# Side-chain replacements in a minibinder against a DNA methyltransferase

The target was methylated-DNA--protein-cysteine methyltransferase from Bacteroidota.

Target sequence: MLATAHYLSPFGCFCIQGSTKGIRKVQLVDTKPCPAGPIAPVLKDCVVQLDEYFKGQRQDFDLKLDWEGATDFHKAVWSALLEIPYGHTTSYLKIAEKLGDPKSIRAVGQANRRNPVAIIVPCHRVIAKNGDLQGYFYGLDMKRRLLELENPRSFARQGSLF

Starting binder sequence: MSEEQRRKKEAALRFIDSILDELAPLAGDEDQSAAIERLEDLLDEASGMVADTFGLSSEESADMLMTIGQPAMLRSRLRLLRIIRREVEAGN

All structures and binding outcomes described here were computed, not measured in experiments.

## 1. G48R/L65F/M66W

In the starting binder, the first template, G48 grazed target R106, L65 lay against target R113, and M66 touched target R113 and C123. Together, G48R/L65F/M66W was predicted to diminish binding sharply. No reliable complex emerged, and the template was kept. Repulsion between the new arginine and target R106 may have contributed, but the replacements could not be judged separately.

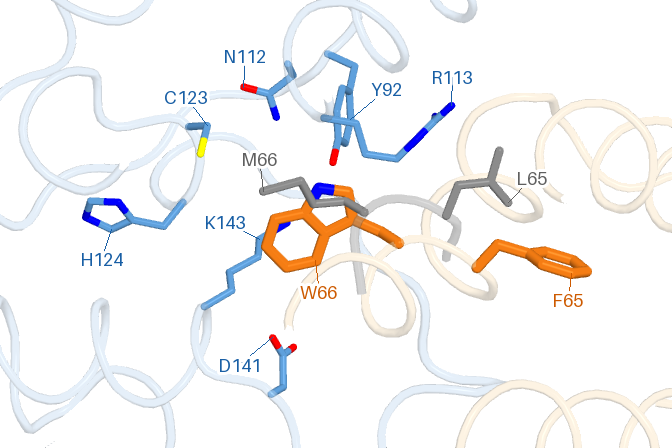
M66W and L65F overlaid on the template complex near target R113, C123 and H124, with old side chains gray, new ones orange and target residues blue. Each close-up shows one of several predicted models, with close polar atoms joined by dashes; the description keeps to bonds found in a majority of the models.

## 2. L65F/R79A

Binder L65, in helix 3, rested on target R113, while R79, in helix 4, brushed target L140. L65F/R79A was predicted to boost binding greatly and became the template. F65 only skimmed target R113, which binder L43 now contacted, and A79 had no steady partner. Binder T67, M73 and L80 lost their packing, so the contacts did not readily explain the gain.

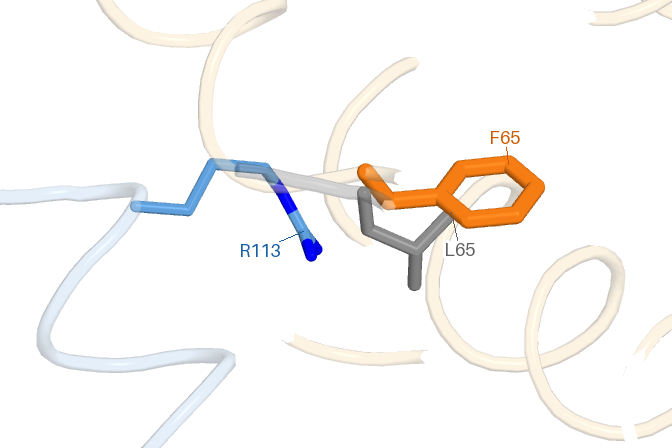
L65F beside target R113.

## 3. A62L/F65K/I83D

Binder A62 sat against target Y92, while F65 and I83 lightly touched target R113 and F137, respectively. Binding was predicted to diminish steeply with A62L/F65K/I83D, and the design could not be placed reliably. Crowding at position 62, a lysine beside arginine, or an acid beside an aromatic ring could each have been responsible.

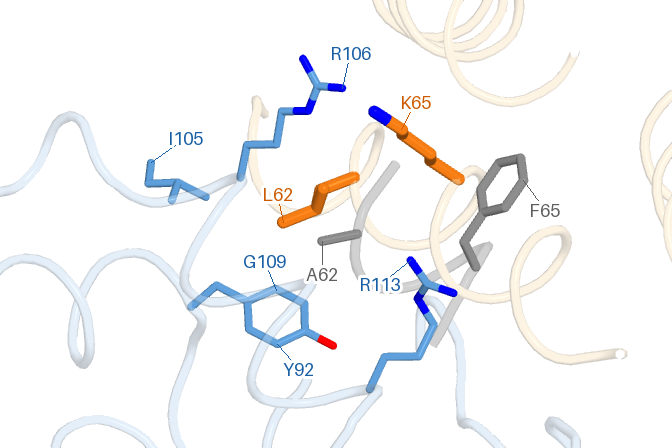
A62L and F65K with target Y92, I105 and R113.

## 4. G48E/T67G/P71Y

Binder G48, in helix 2, and T67, in helix 3, lacked steady contacts, while loop residue P71 just reached target L28. G48E/T67G/P71Y gave a large predicted boost in binding and was carried forward.

E48 formed a salt bridge with target R106, G67 grazed target G139, and Y71 leaned on target L28. Backbone hydrogen bonds also appeared from binder E40 to target R114 and from binder Q70 to target L28. Charge pairing, a closer approach at glycine and better loop packing may all have helped.

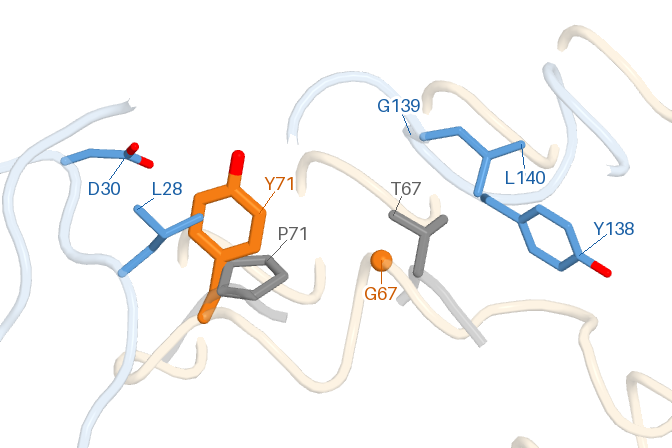
P71Y and T67G near target L28, Y138 and G139.

## 5. D44E/A62W

Binder D44, in helix 2, touched target Q110 and formed salt bridges with target R113 and R114; A62 met target Y92. D44E/A62W was predicted to diminish binding severely. The binder shifted, with E44 pairing with target R106 and W62 spreading across target Y92, I105, R106 and G109. Binder E40 and E59 lost hydrogen bonds. The bulky indole may have pushed the helices out of register, costing more than its new contacts supplied.

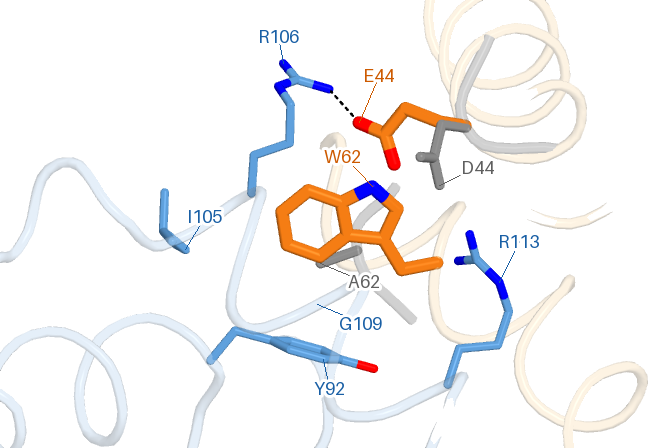
A62W and D44E near target Y92, R106 and R113, with the template overlaid on the new complex.

## 6. M73W/N92V

Binder loop residue M73 lay on target V29, and the binder's terminal N92 had no stable contact. M73W/N92V was predicted to diminish binding heavily, leaving no dependable binding geometry. Poor accommodation of tryptophan in the loop was a plausible, though unisolated, cause.

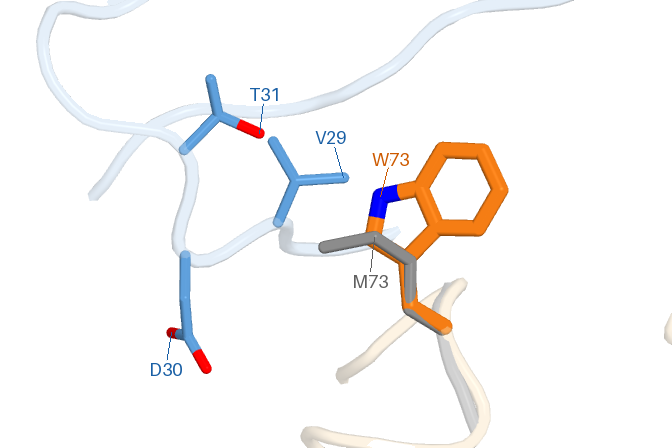
M73W overlaid on the template complex beside target V29, D30 and T31.

## 7. D44N/A62M/D63N

Binder D44 paired with target R113 and R114, and A62 touched target Y92. Neighboring D63 hydrogen-bonded to target Y92 and Y138 and formed a salt bridge with target K143. With D44N/A62M/D63N, predicted binding diminished greatly and the binder's placement became uncertain. Asparagine resembles aspartate in shape but lacks its charge, so lost salt bridges probably mattered, perhaps alongside crowding by methionine.

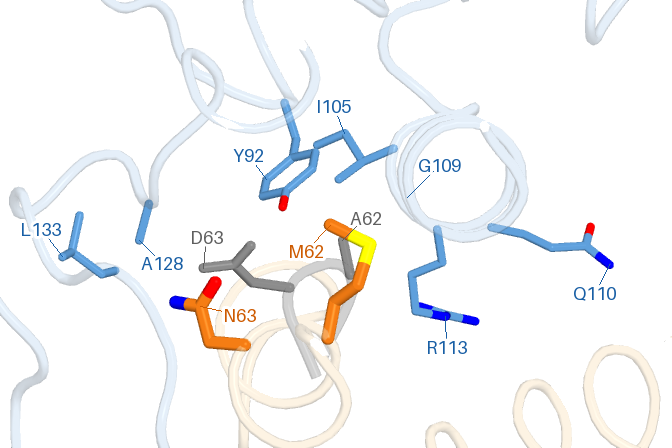
D63N and A62M among target Y92, I105 and A128.

## 8. S58T/E59D/F65W

In binder helix 3, S58 touched target I105 and F65 brushed target R113. E59 lay among target Y92, I105 and A128, hydrogen-bonding to the target backbone at L93 and K129. S58T/E59D/F65W was predicted to diminish binding markedly and yielded no trustworthy complex. Aspartate, one methylene shorter than glutamate, may have fallen short of those backbone groups, although the two bulkier replacements could also have interfered.

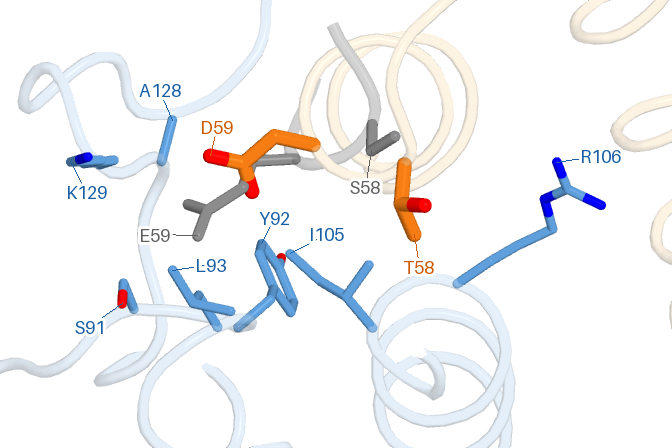
E59D and S58T near target L93, I105 and K129.

## 9. E60L/M64L/E87R

Three binder residues made only glancing contacts: E60 with target A128, M64 with target F137, and E87 with target Y136 and F137. E60L/M64L/E87R left predicted binding essentially unchanged, so the template stayed. L60 settled against target A128, G131 and Y136, and L64 against target F137, which R87 grazed. The added nonpolar contact brought no evident net benefit.

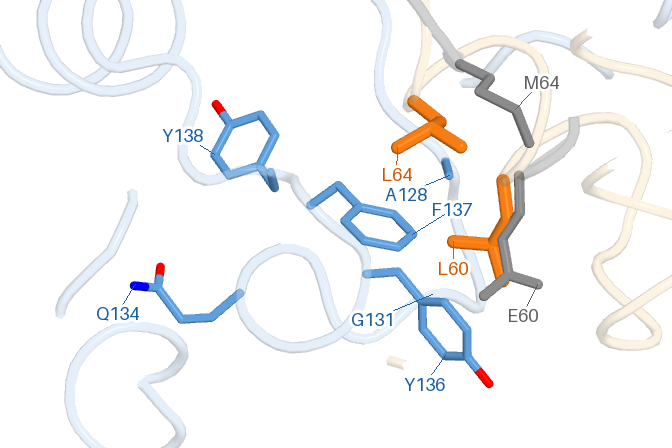
E60L and M64L with target A128, Y136 and F137.

## 10. M66L/E87I

Binder M66 reached target N112, R113 and C123, while E87 skirted target Y136 and F137. M66L/E87I was predicted to diminish binding substantially, and no convincing arrangement was found. Branched leucine may have fitted poorly near target C123, although the loss of the polar E87 could also have counted.

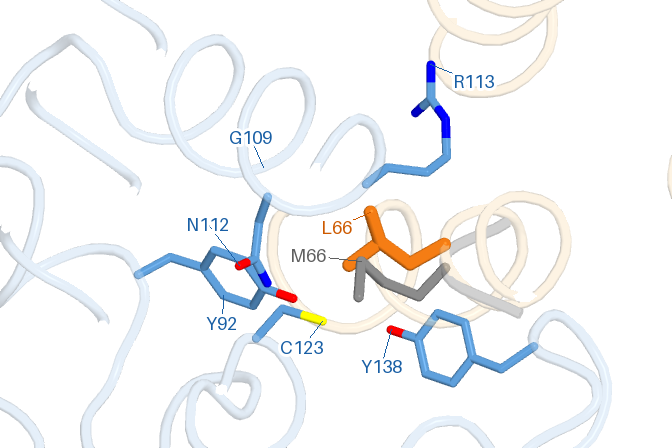
M66L overlaid on the template complex near target N112, R113 and C123.

## 11. D63M/Y71N/I84Y

Binder D63 made polar bonds to target Y92, Y138 and K143; Y71 and I84 rested on target L28 and F137, respectively. Predicted binding was greatly diminished by D63M/Y71N/I84Y, with no reliable placement. Methionine could not reproduce the aspartate's bonds, and asparagine offered less nonpolar surface than tyrosine, giving two possible explanations.

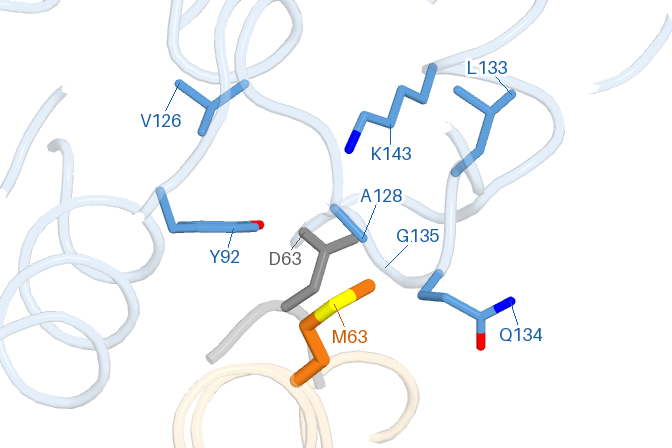
D63M near target Y92, A128 and K143.

## 12. M64A/G67T/V88I

Binder V88 contacted target F137, as M64 did more faintly, and G67 just met target G139. M64A/G67T/V88I was predicted to diminish binding sharply, leaving the complex ill defined. Threonine may have hindered a close approach, but earlier templates had accommodated it, so altered packing around target F137 may have shared the blame.

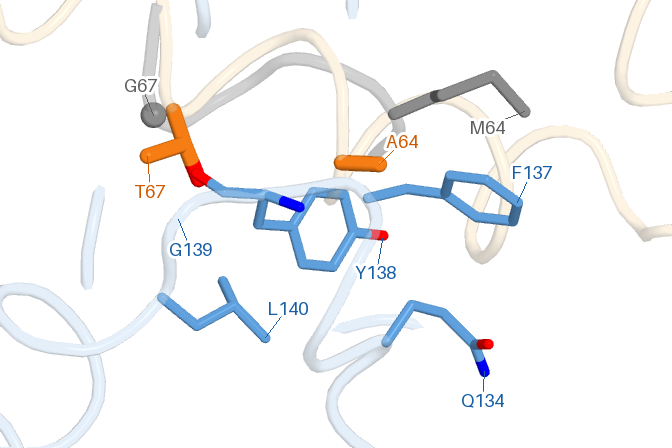
G67T and M64A overlaid on the template complex by target F137, Y138 and G139.

## 13. S47E/S58E/M66W

Binder S47, in helix 2, had no steady partner, S58 touched target I105, and M66 lay against target N112, R113 and C123. S47E/S58E/M66W was predicted to boost binding, and this design became the template.

E47 and E58 formed salt bridges with target R113 and R106, respectively. W66 nestled among target C123, H124, M142 and K143, while binder D63 gained contacts with target I127 and L140 and a hydrogen bond to the target A128 backbone. Both charge pairing and fuller packing probably contributed. M66W had also appeared in design 1, suggesting that the outcome there depended on the accompanying residues.

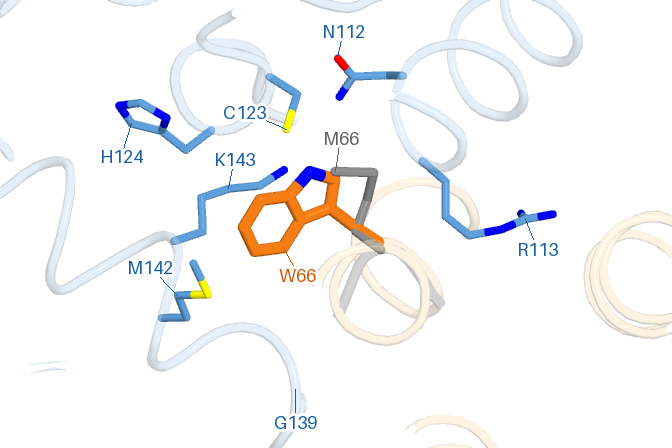
M66W among target C123, H124, M142 and K143.

## 14. E48K/E58R/S76L

Binder E48 and E58 both paired with target R106, and S76, in helix 4, hydrogen-bonded to target D30. Binding was predicted to diminish drastically with E48K/E58R/S76L, and no credible complex remained. The two charge reversals probably turned attraction into repulsion, while leucine lacked the serine hydroxyl.

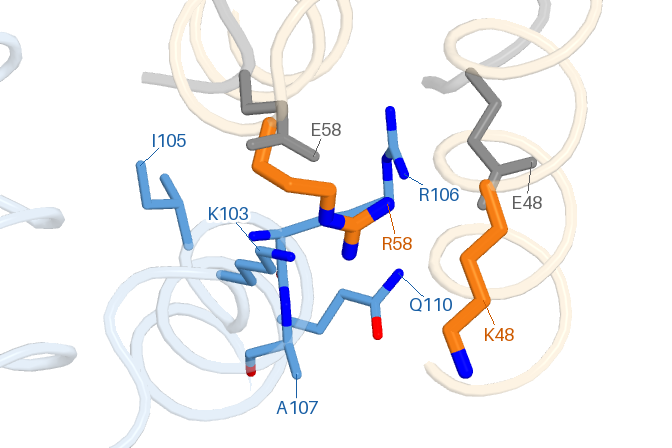
E58R and E48K overlaid on the template complex near target I105, R106 and Q110.

## 15. A46L/Y71F/M73E

Binder A46, in helix 2, made no lasting contact; in the loop, Y71 lay on target L28 and M73 brushed target V29. A46L/Y71F/M73E was predicted to leave binding about the same and was not adopted. L46 remained unengaged, and F71 kept the contact with target L28, suggesting that the tyrosine hydroxyl was dispensable. E73 touched target V29 and hydrogen-bonded to the target D30 backbone, a gain perhaps offset by repulsion between the two acids.

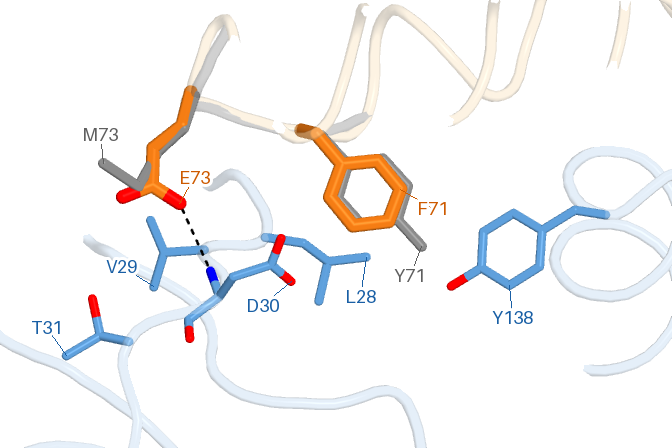
Y71F and M73E beside target L28, V29 and D30.

## The resulting binder and the target's preferences

Design 13 ranked highest overall, with predicted binding far above that of the starting binder. It carried S47E/G48E/S58E/L65F/M66W/T67G/P71Y/R79A.

Final binder sequence: MSEEQRRKKEAALRFIDSILDELAPLAGDEDQSAAIERLEDLLDEAEEMVADTFGLSEEESADMFWGIGQYAMLRSRLALLRIIRREVEAGN

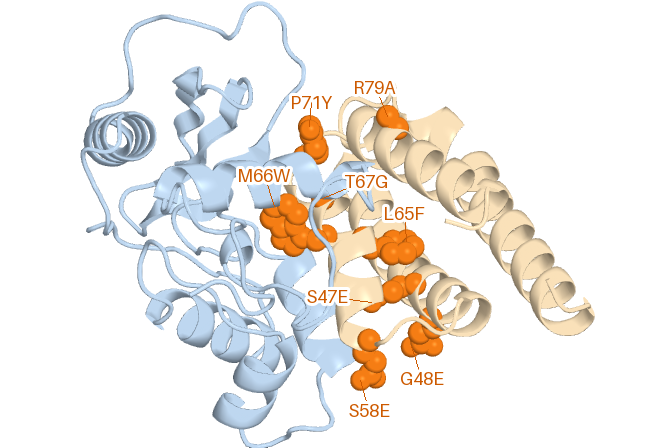
The final complex, with the target pale blue, the binder pale orange and side chains differing from the start shown as orange spheres.

The predictions favored an acidic binder face opposite the target's arginine-rich helix: E40, D41, D44 and E47 toward target R113 and R114, and E48 and E58 toward target R106. Around target Y92, they favored a glutamate at binder position 59 to reach the target backbone, a small residue at 62, and an aspartate at 63 that also paired with target K143. The preferred packing placed binder W66 by target C123 and H124, glycine at 67, and an aromatic ring at 71 against target L28.

Designs fared poorly in the predictions when they put positive charges near the target arginines, neutralized binder D44 or D63, shortened E59 or enlarged A62. Because every design combined replacements, these preferences remained inferences about individual positions.